# Mutating a helical minibinder against a bacterial GGDEF domain protein

The surface this binder covers centres on one helix of the target, a bacterial GGDEF domain-containing protein. Aromatic and aliphatic side chains from that helix and the nearby N-terminal loop form an oily patch, bordered by lysines, arginines and acidic residues. A 76-residue minibinder lays two helices across it.

Target sequence: MASTSFYEQGSKLLTPSAFEFVLDTELKRAVRSQSFLTLVVLEAAREWDGMTVTADDGTVHEVAQIIGREVRDTDLLGHTDRGTVALVLLDADFEHSTRVIDRLISRIENYEFPTALRVAVGAACYPTHAVDAETLKRQAMSRPIAQWRGGPSHDRTSDRN

Starting binder: SEDERYLIKIIKLFLRATKEVEDDELSDSTREFFMRSAREMMEDLEEYMKRGSDTEEIRELYARLKKYLEKLEAEQ

Predicted structure:
């Protein structure tokens, strides 16, 4: 699959460099307009023989497609690290963002992934949790809101609580 | 198509984001990243235009990308 400098063709994800650039510029806009911005980080991993292993790109692409169907055209989605999808919700305070996140969790839980999958979700909102991009990223990555397991329907278990 | 719609979204996002950066504040590597990105987006639009997706929206985005790229090239 060919990727450009700014986005991955086929997966509909911004590249890491593009996502960082856009996050920085959209945060500048949010500061200037005094509006909310929420960064959501979704980290996918699978379990292999008692170990947690970063999800492969194919699995990340499936997660990204689920997310893409649930967000607005103005929301931003990027493949920011191995096994990691990041989402920017523009003009969304934390309460609104939590409702979006709950919907994403529900869709991912109900999806039939080919292998057992754990997805951790963290989020942080400007200005509620952070006032700069570095702190926003740290907060979203360090405090998972939810963790759940998706997989084949025969072995499906939920430890979402 | 869904791929075409996504490309249009990404181009609009790129053009919106570049408005937040002053041209004289661009590092050489960031300038090259923007120039490469704009060229690649124009090439992708050209493919859609060849396949019959030659709409006014696509032509406008292509023109805006071209203008931005020429601006960056003039500053090298």
């Amino acid at each position: 699959m060919a990727s450009t400098s700014f986005y991955e063709q086929g997966s509909k994800l911004l590249t890491p460099s593009a996502f960082e650039f856009v996050l920085d510029t959209e945060l500048k806009r949010a500061v200037r307009s005094q509006s909310f911005l929420t960064l959501v980080v979704l980290e996918a991993a699978r379990e292999w023989d008692g170990m947690t292993v970063t999800a492969d790109d194919g699995t990340v692409h499936e997660v990204a497609q689920i997310i893409g169907r649930e967000v607005r055209d103005t929301d931003l989605l990027g493949h920011t690290d191995r096994g990691t999808v990041a989402l920017v919700l523009l003009d969304a305070d934390f309460e609104h963002s939590t409702r979006v996140i709950d919907r994403l969790i529900s869709r991912i839980e109900n999806y039939e992934f080919p292998t057992a999958l754990r997805v951790a979700v963290g989020a942080a909102c400007y200005p509620t949790h952070a006032v700069d991009a570095e702190t926003l990223k740290r907060q979203a990555m360090s405090r998972p809101i939810a963790q759940w397991r998706g997989g084949p329907s025969h072995d499906r278990t939920s430890d979402r609580n | 198509s869904e791929d075409e719609r996504y490309l249009i979204k990404i181009i609009k996002l790129f053009l919106r984001a570049t408005k937040e950066v002053e041209d004289d504040e661009l590092s050489d590597s960031t300038r090259e990243f923007f120039m490469r990105s704009a060229r690649e987006m124009m090439e992708d639009l050209e493919e859609y235009m060849k396949r019959g997706s030659d709409t006014e929206e696509i032509r406008e985005l292509y023109a805006r990308l071209k203008k931005y790229l020429e601006k960056l090239e003039a500053e090298q």

All structures and binding effects here come from computation, not measurement. Each round mutates the incumbent, the best design so far, and is judged against it.

## Round 1: Ala17Ser

Binder Ala17, in the first helix, rests against target Phe21 and Thr25. Serine here is predicted to boost binding, and the variant becomes the incumbent. It keeps both contacts and adds a hydrogen bond to Thr25. The likely advantage is a hydroxyl that finds a polar partner while taking up little extra room.

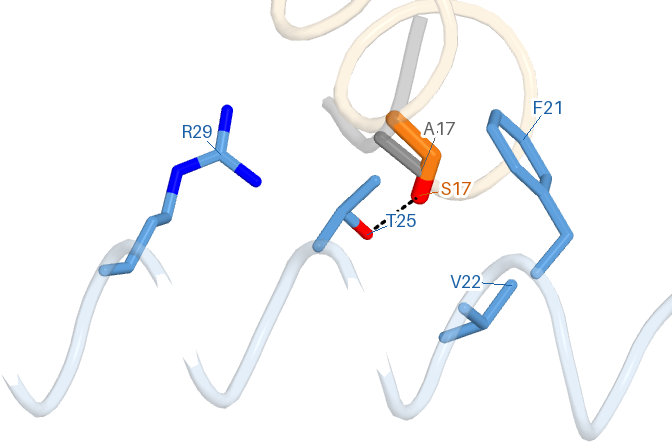
Ala17Ser near target Phe21, Val22, Thr25 and Arg29, with the old side chain gray, the new one orange and target residues blue. Here and below, any dashes link polar atoms that lie close in one sampled model; the text goes by what most predictions agree on, which may be fewer bonds.

## Round 2: Leu13Lys/Met41Tyr

Binder Leu13 nestles among target Leu14, Val22 and Leu76, while Met41, in the second helix, touches target Phe6. The double mutant is a far poorer predicted binder. It cannot be placed reliably on the target, so its contacts are unknown. Burying lysine's charge among aliphatic side chains is probably costly, but the bulkier tyrosine may share the blame.

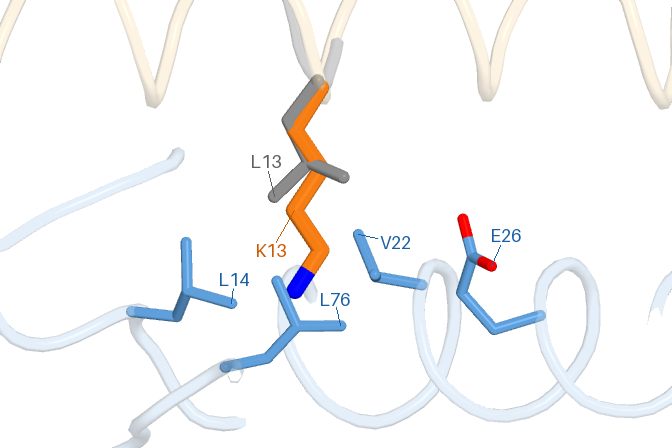
Leu13Lys, overlaid on the incumbent's pose, with target Leu14, Val22, Glu26 and Leu76.

## Round 3: Glu2Arg/Phe14Met

Near the binder's N-terminus, Glu2 only grazes target Lys12, and further along Phe14 leans on target Phe6. Predicted binding is essentially unchanged, so the incumbent stays. Arg2 is just as peripheral, and Met14 still meets Phe6. A flexible hydrophobic chain can apparently stand in for the ring, at least in this pairing.

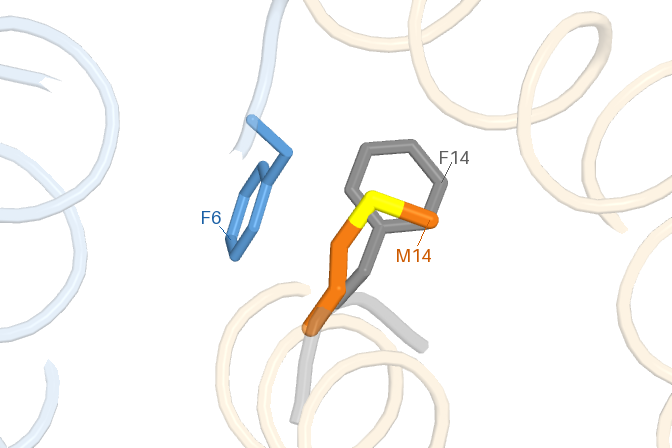
Phe14Met beside target Phe6.

## Round 4: Arg16Tyr

Binder Arg16 forms a salt bridge with target Glu26, but also lies against the like-charged target Arg29, with which it shares a backbone hydrogen bond. Tyrosine performs about equally in silico and is not kept. It retains the Arg29 contacts and adds a hydrogen bond there, while the salt bridge and the bond from binder Ser17 to target Thr25 disappear. Relief from charge repulsion may offset those losses.

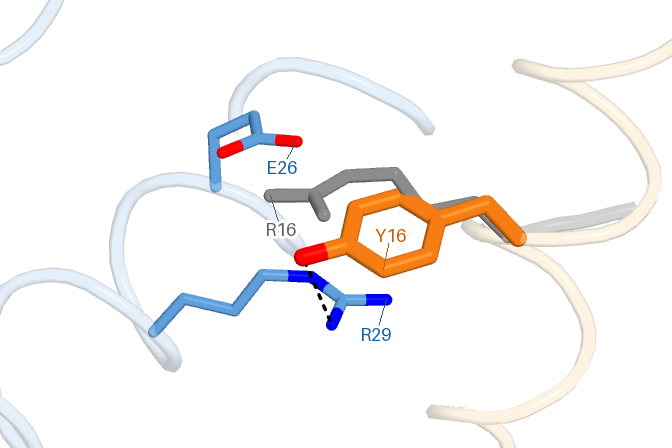
Arg16Tyr with target Glu26 and Arg29.

## Round 5: Phe34Trp

In the binder's second helix, Phe34 sits against target Phe21. Tryptophan is predicted to diminish binding and is dropped. It still reaches Phe21, but binder Thr18 no longer does. The larger ring plausibly crowds a spot that several binder side chains share.

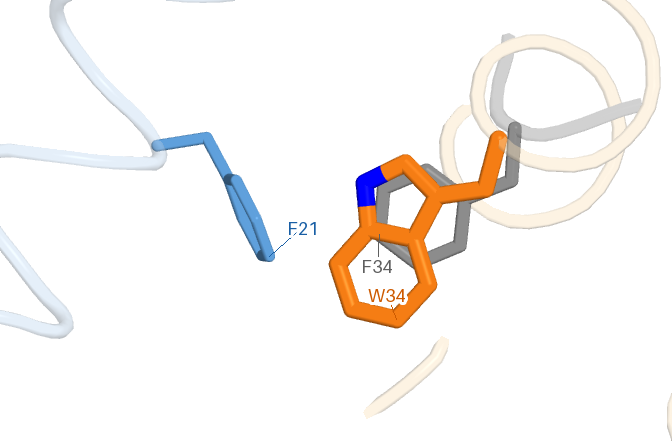
Phe34Trp next to target Phe21.

## Round 6: Glu20Tyr

Binder Glu20, at the end of the first helix, touches target Thr25 and forms salt bridges with Arg29 and Arg32. Tyrosine makes no appreciable difference to predicted binding, and the incumbent stands. The ring lies along target Thr25, Lys28, Arg29 and Arg32, while the salt bridges and some hydrogen bonds elsewhere vanish. Aromatic rings sit well against long basic side chains, which may compensate.

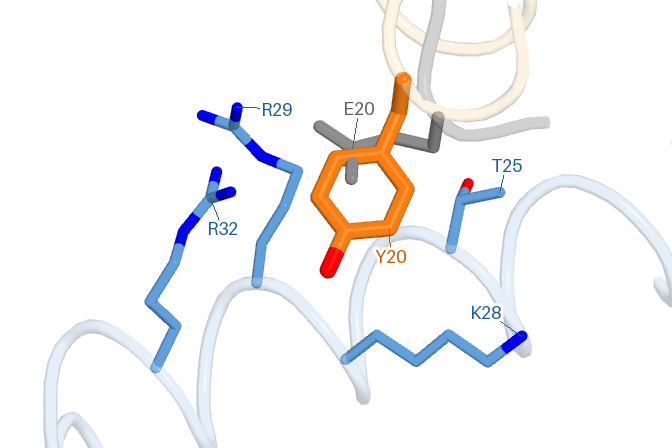
Glu20Tyr among target Thr25, Lys28, Arg29 and Arg32.

## Round 7: Ser37Leu

Binder Ser37, in the second helix, lies close against target Phe6. The leucine variant underperforms badly in silico. Leu37 touches target Ser5 and Phe6, but binder Phe33 loses its hold on target Phe6 and Ser17. Although leucine suits an aromatic neighbour chemically, there seems to be too little room for it.

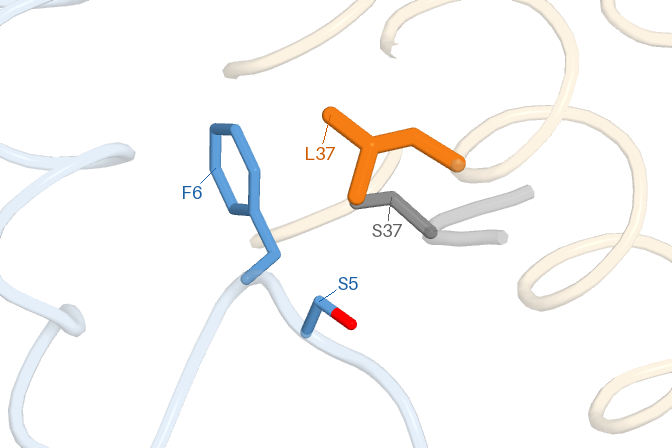
Ser37Leu beside target Ser5 and Phe6.

## Round 8: Phe14Ile/Glu20Val

Binder Phe14 contacts target Phe6, and Glu20 pairs with target Arg29 and Arg32. Together, the mutations are predicted to diminish binding sharply. Ile14 still touches Phe6, whereas Val20 reaches target Thr25 and Lys28 but neither arginine. Unlike tyrosine, valine may offer too little in exchange for the salt bridges. Both new residues are also β-branched, which helices tend to disfavour, so either could be responsible.

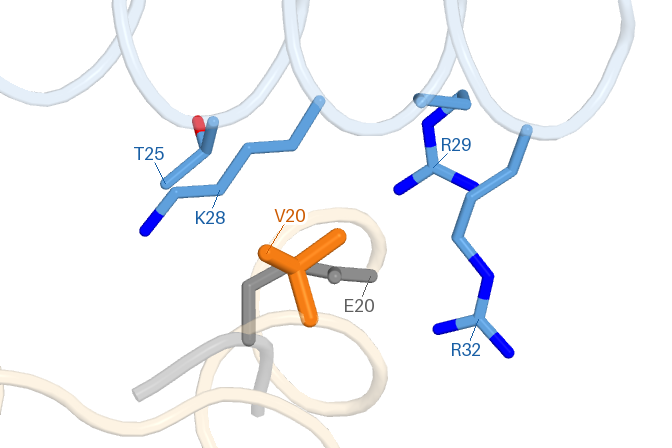
Glu20Val with target Thr25, Lys28, Arg29 and Arg32.

## Round 9: Ile10Tyr/Phe33Leu

Binder Ile10 sits against target Phe6 and Tyr7, while Phe33 spans target Ser5, Phe6, Ser17 and Ala18. This pair gives a much poorer predicted binder. Tyr10 leaves Phe6, lying instead against target Tyr7, Lys12 and Leu14, and Leu33 retains only Ser5. Binder Tyr6 also loses its hydrogen bonds to the target backbone. Uncovering Phe6 from both sides is a plausible cause, though the mutations cannot be judged separately.

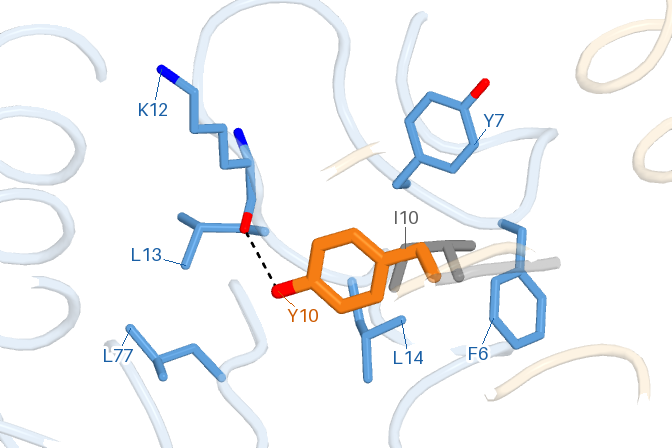
Ile10Tyr near target Phe6, Tyr7, Lys12 and Leu14.

## Round 10: Phe14Arg/Arg36His

Binder Phe14 covers part of target Phe6, and Arg36, in the second helix, hydrogen bonds to target Ser5. The variant underperforms by a wide margin in silico, and no trustworthy binding arrangement emerges. A charge driven into the oily patch at position 14 is the likelier culprit, although losing Arg36 may contribute.

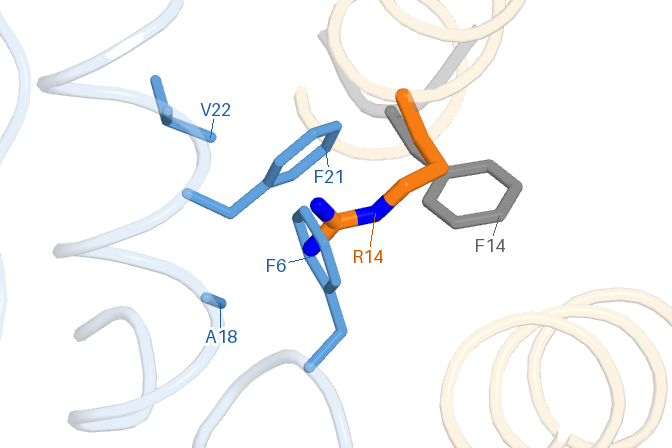
Phe14Arg, superimposed on the incumbent's pose, with target Phe6, Ala18, Phe21 and Val22.

## Round 11: Ile10Met/Phe34Leu

Binder Ile10 touches target Phe6 and Tyr7, and Phe34 meets target Phe21. The double mutant outperforms the incumbent in silico and replaces it, with Ser17 carried along. Both new residues keep their predecessors' partners. Binder Leu13 now reaches target Phe6 and binder Thr30 reaches Phe21, though binder Met41 leaves Phe6 and hydrogen bonds change at the edges. A flexible methionine and a smaller leucine may together let the helices settle more snugly.

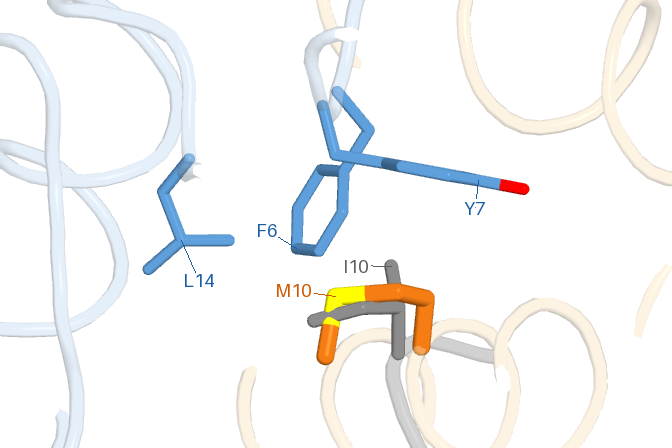
Ile10Met with target Phe6, Tyr7 and Leu14.

## Round 12: Ser17Phe/Phe33Tyr

Binder Ser17 touches target Phe21 and hydrogen bonds to Thr25, while Phe33 covers target Ser5, Phe6, Ser17 and Ala18. Enlarging both is predicted to diminish binding greatly. Phe17 spreads onto target Val22 and Glu26 but cannot make the hydrogen bond. Tyr33 bonds to the backbone of target Ser5 and Ala18, yet loses Phe6. Either change might wedge the surfaces apart, a reminder that new contacts need not mean a better fit.

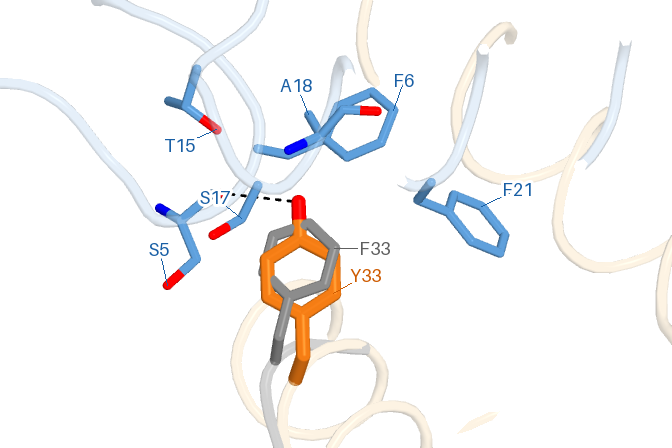
Phe33Tyr near target Ser5, Phe6, Ser17 and Ala18.

## Round 13: Leu7Glu

Binder Leu7, early in the first helix, rests on target Tyr7. With glutamate, predicted binding holds about level, and the incumbent remains. Glu7 keeps the contact and adds a hydrogen bond to the tyrosine. This position is probably exposed enough to accept a charge.

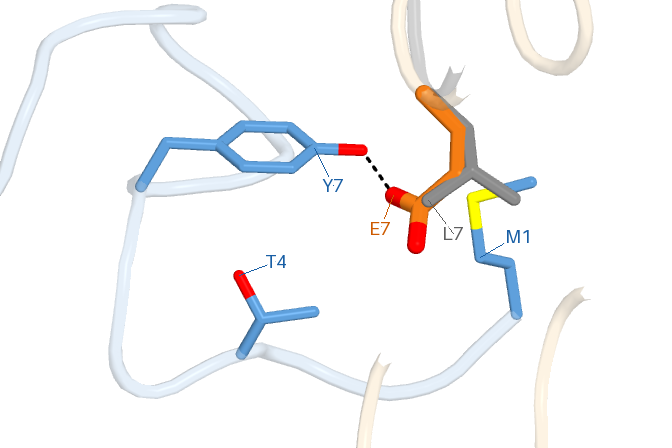
Leu7Glu with target Met1, Thr4 and Tyr7.

## Round 14: Asp44Pro

Binder Asp44, in the second helix, only brushes target Thr4 and Gln9. The proline variant is neither a better nor a poorer predicted binder and is set aside. Pro44 has no consistent partner on the target, suggesting that this position matters little to the interface. Proline usually disrupts helices, however, so the result is no assurance of a stable fold.

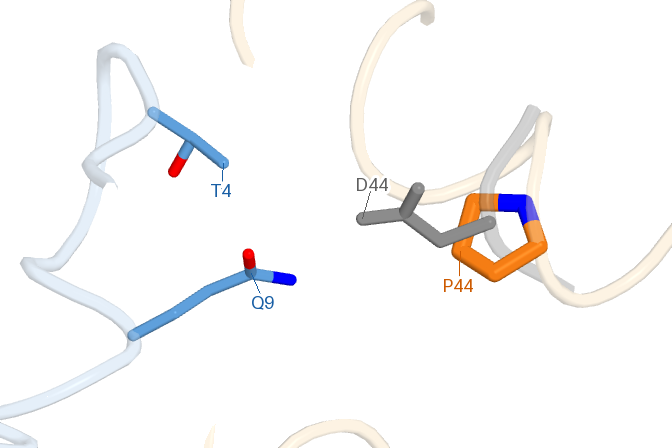
Asp44Pro near target Thr4 and Gln9.

## Round 15: Met10Leu/Ser37Gln

Binder Met10 contacts target Phe6 and Tyr7, and Ser37 also adjoins Phe6. In silico, this combination heavily underperforms the incumbent. Leu10 keeps only Tyr7, and binder Leu13 slips off Phe6 too. Gln37 touches Phe6 and hydrogen bonds to target Ser5. Crowding at position 37 would agree with round 7, but leucine's shorter reach at position 10 could also matter.

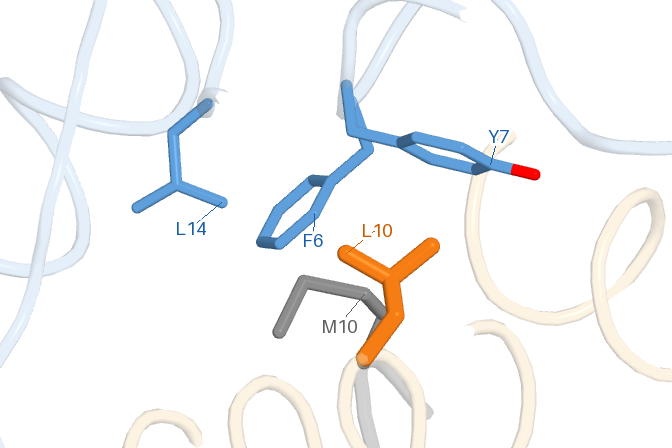
Met10Leu beside target Phe6, Tyr7 and Leu14.

## Round 16: Leu34Phe

Binder Leu34 lies against target Phe21, and this mutation restores the starting residue. The result is a far poorer predicted binder, so leucine stays. Phe34 still touches Phe21, but the binder shifts on the target: its Asp3 loses a salt bridge to target Lys12, and its Tyr6 loses contact with target Tyr7 and a backbone hydrogen bond to Lys12. Leu34 therefore matters when Met10 is present. Phenylalanine was accommodated alongside Ile10, which suggests that the two positions are coupled.

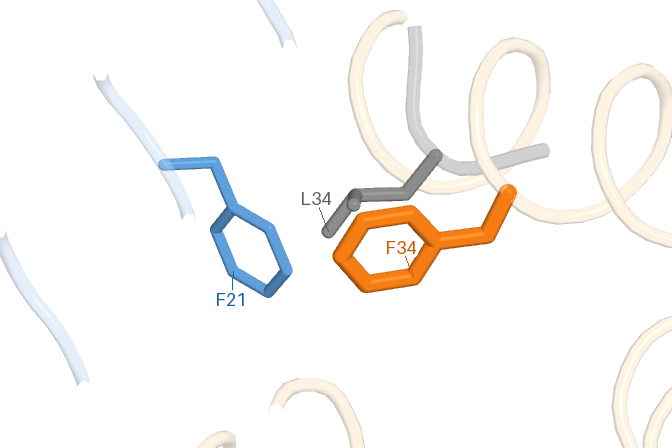
Leu34Phe against target Phe21.

## The final design

The best design overall is the one from round 11, carrying Ile10Met/Ala17Ser/Phe34Leu. It is a far better predicted binder than the starting design, and its interface is modelled with confidence.

Final binder: SEDERYLIKMIKLFLRSTKEVEDDELSDSTREFLMRSAREMMEDLEEYMKRGSDTEEIRELYARLKKYLEKLEAEQ

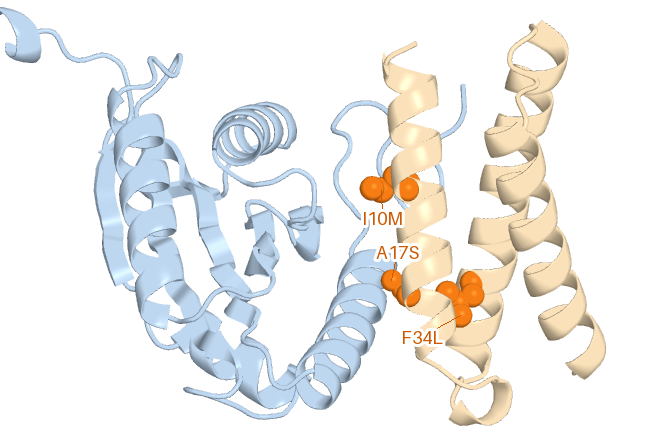
The final complex, with the target pale blue, the binder pale orange and the side chains that differ from the start as orange spheres.

## What this target wants from a binder

The predictions favour a close hydrophobic fit around target Phe6 and Phe21. On the binder, that means methionine at 10 paired with leucine at 34, leucine at 13, phenylalanine or perhaps methionine at 14, and phenylalanine at 33. Evidence for positions 10, 13, 14 and 33 comes from paired mutations, so it is less direct. Small side chains are favoured at 17, where serine can hydrogen bond to target Thr25, and at 37, beside target Phe6.

The rim is more forgiving. Binder position 16 accepts arginine or tyrosine, and position 20 accepts glutamate or tyrosine, both long enough to reach the target's arginines. The changes tried at 2, 7 and 44 have little predicted effect.

The predictions argue against large rings at binder position 34 and extra bulk at 37. More tentatively, they disfavour a ring at 17, valine at 20, positive charges at 13 or 14, and changes at 10 or 33 that leave target Phe6 uncovered.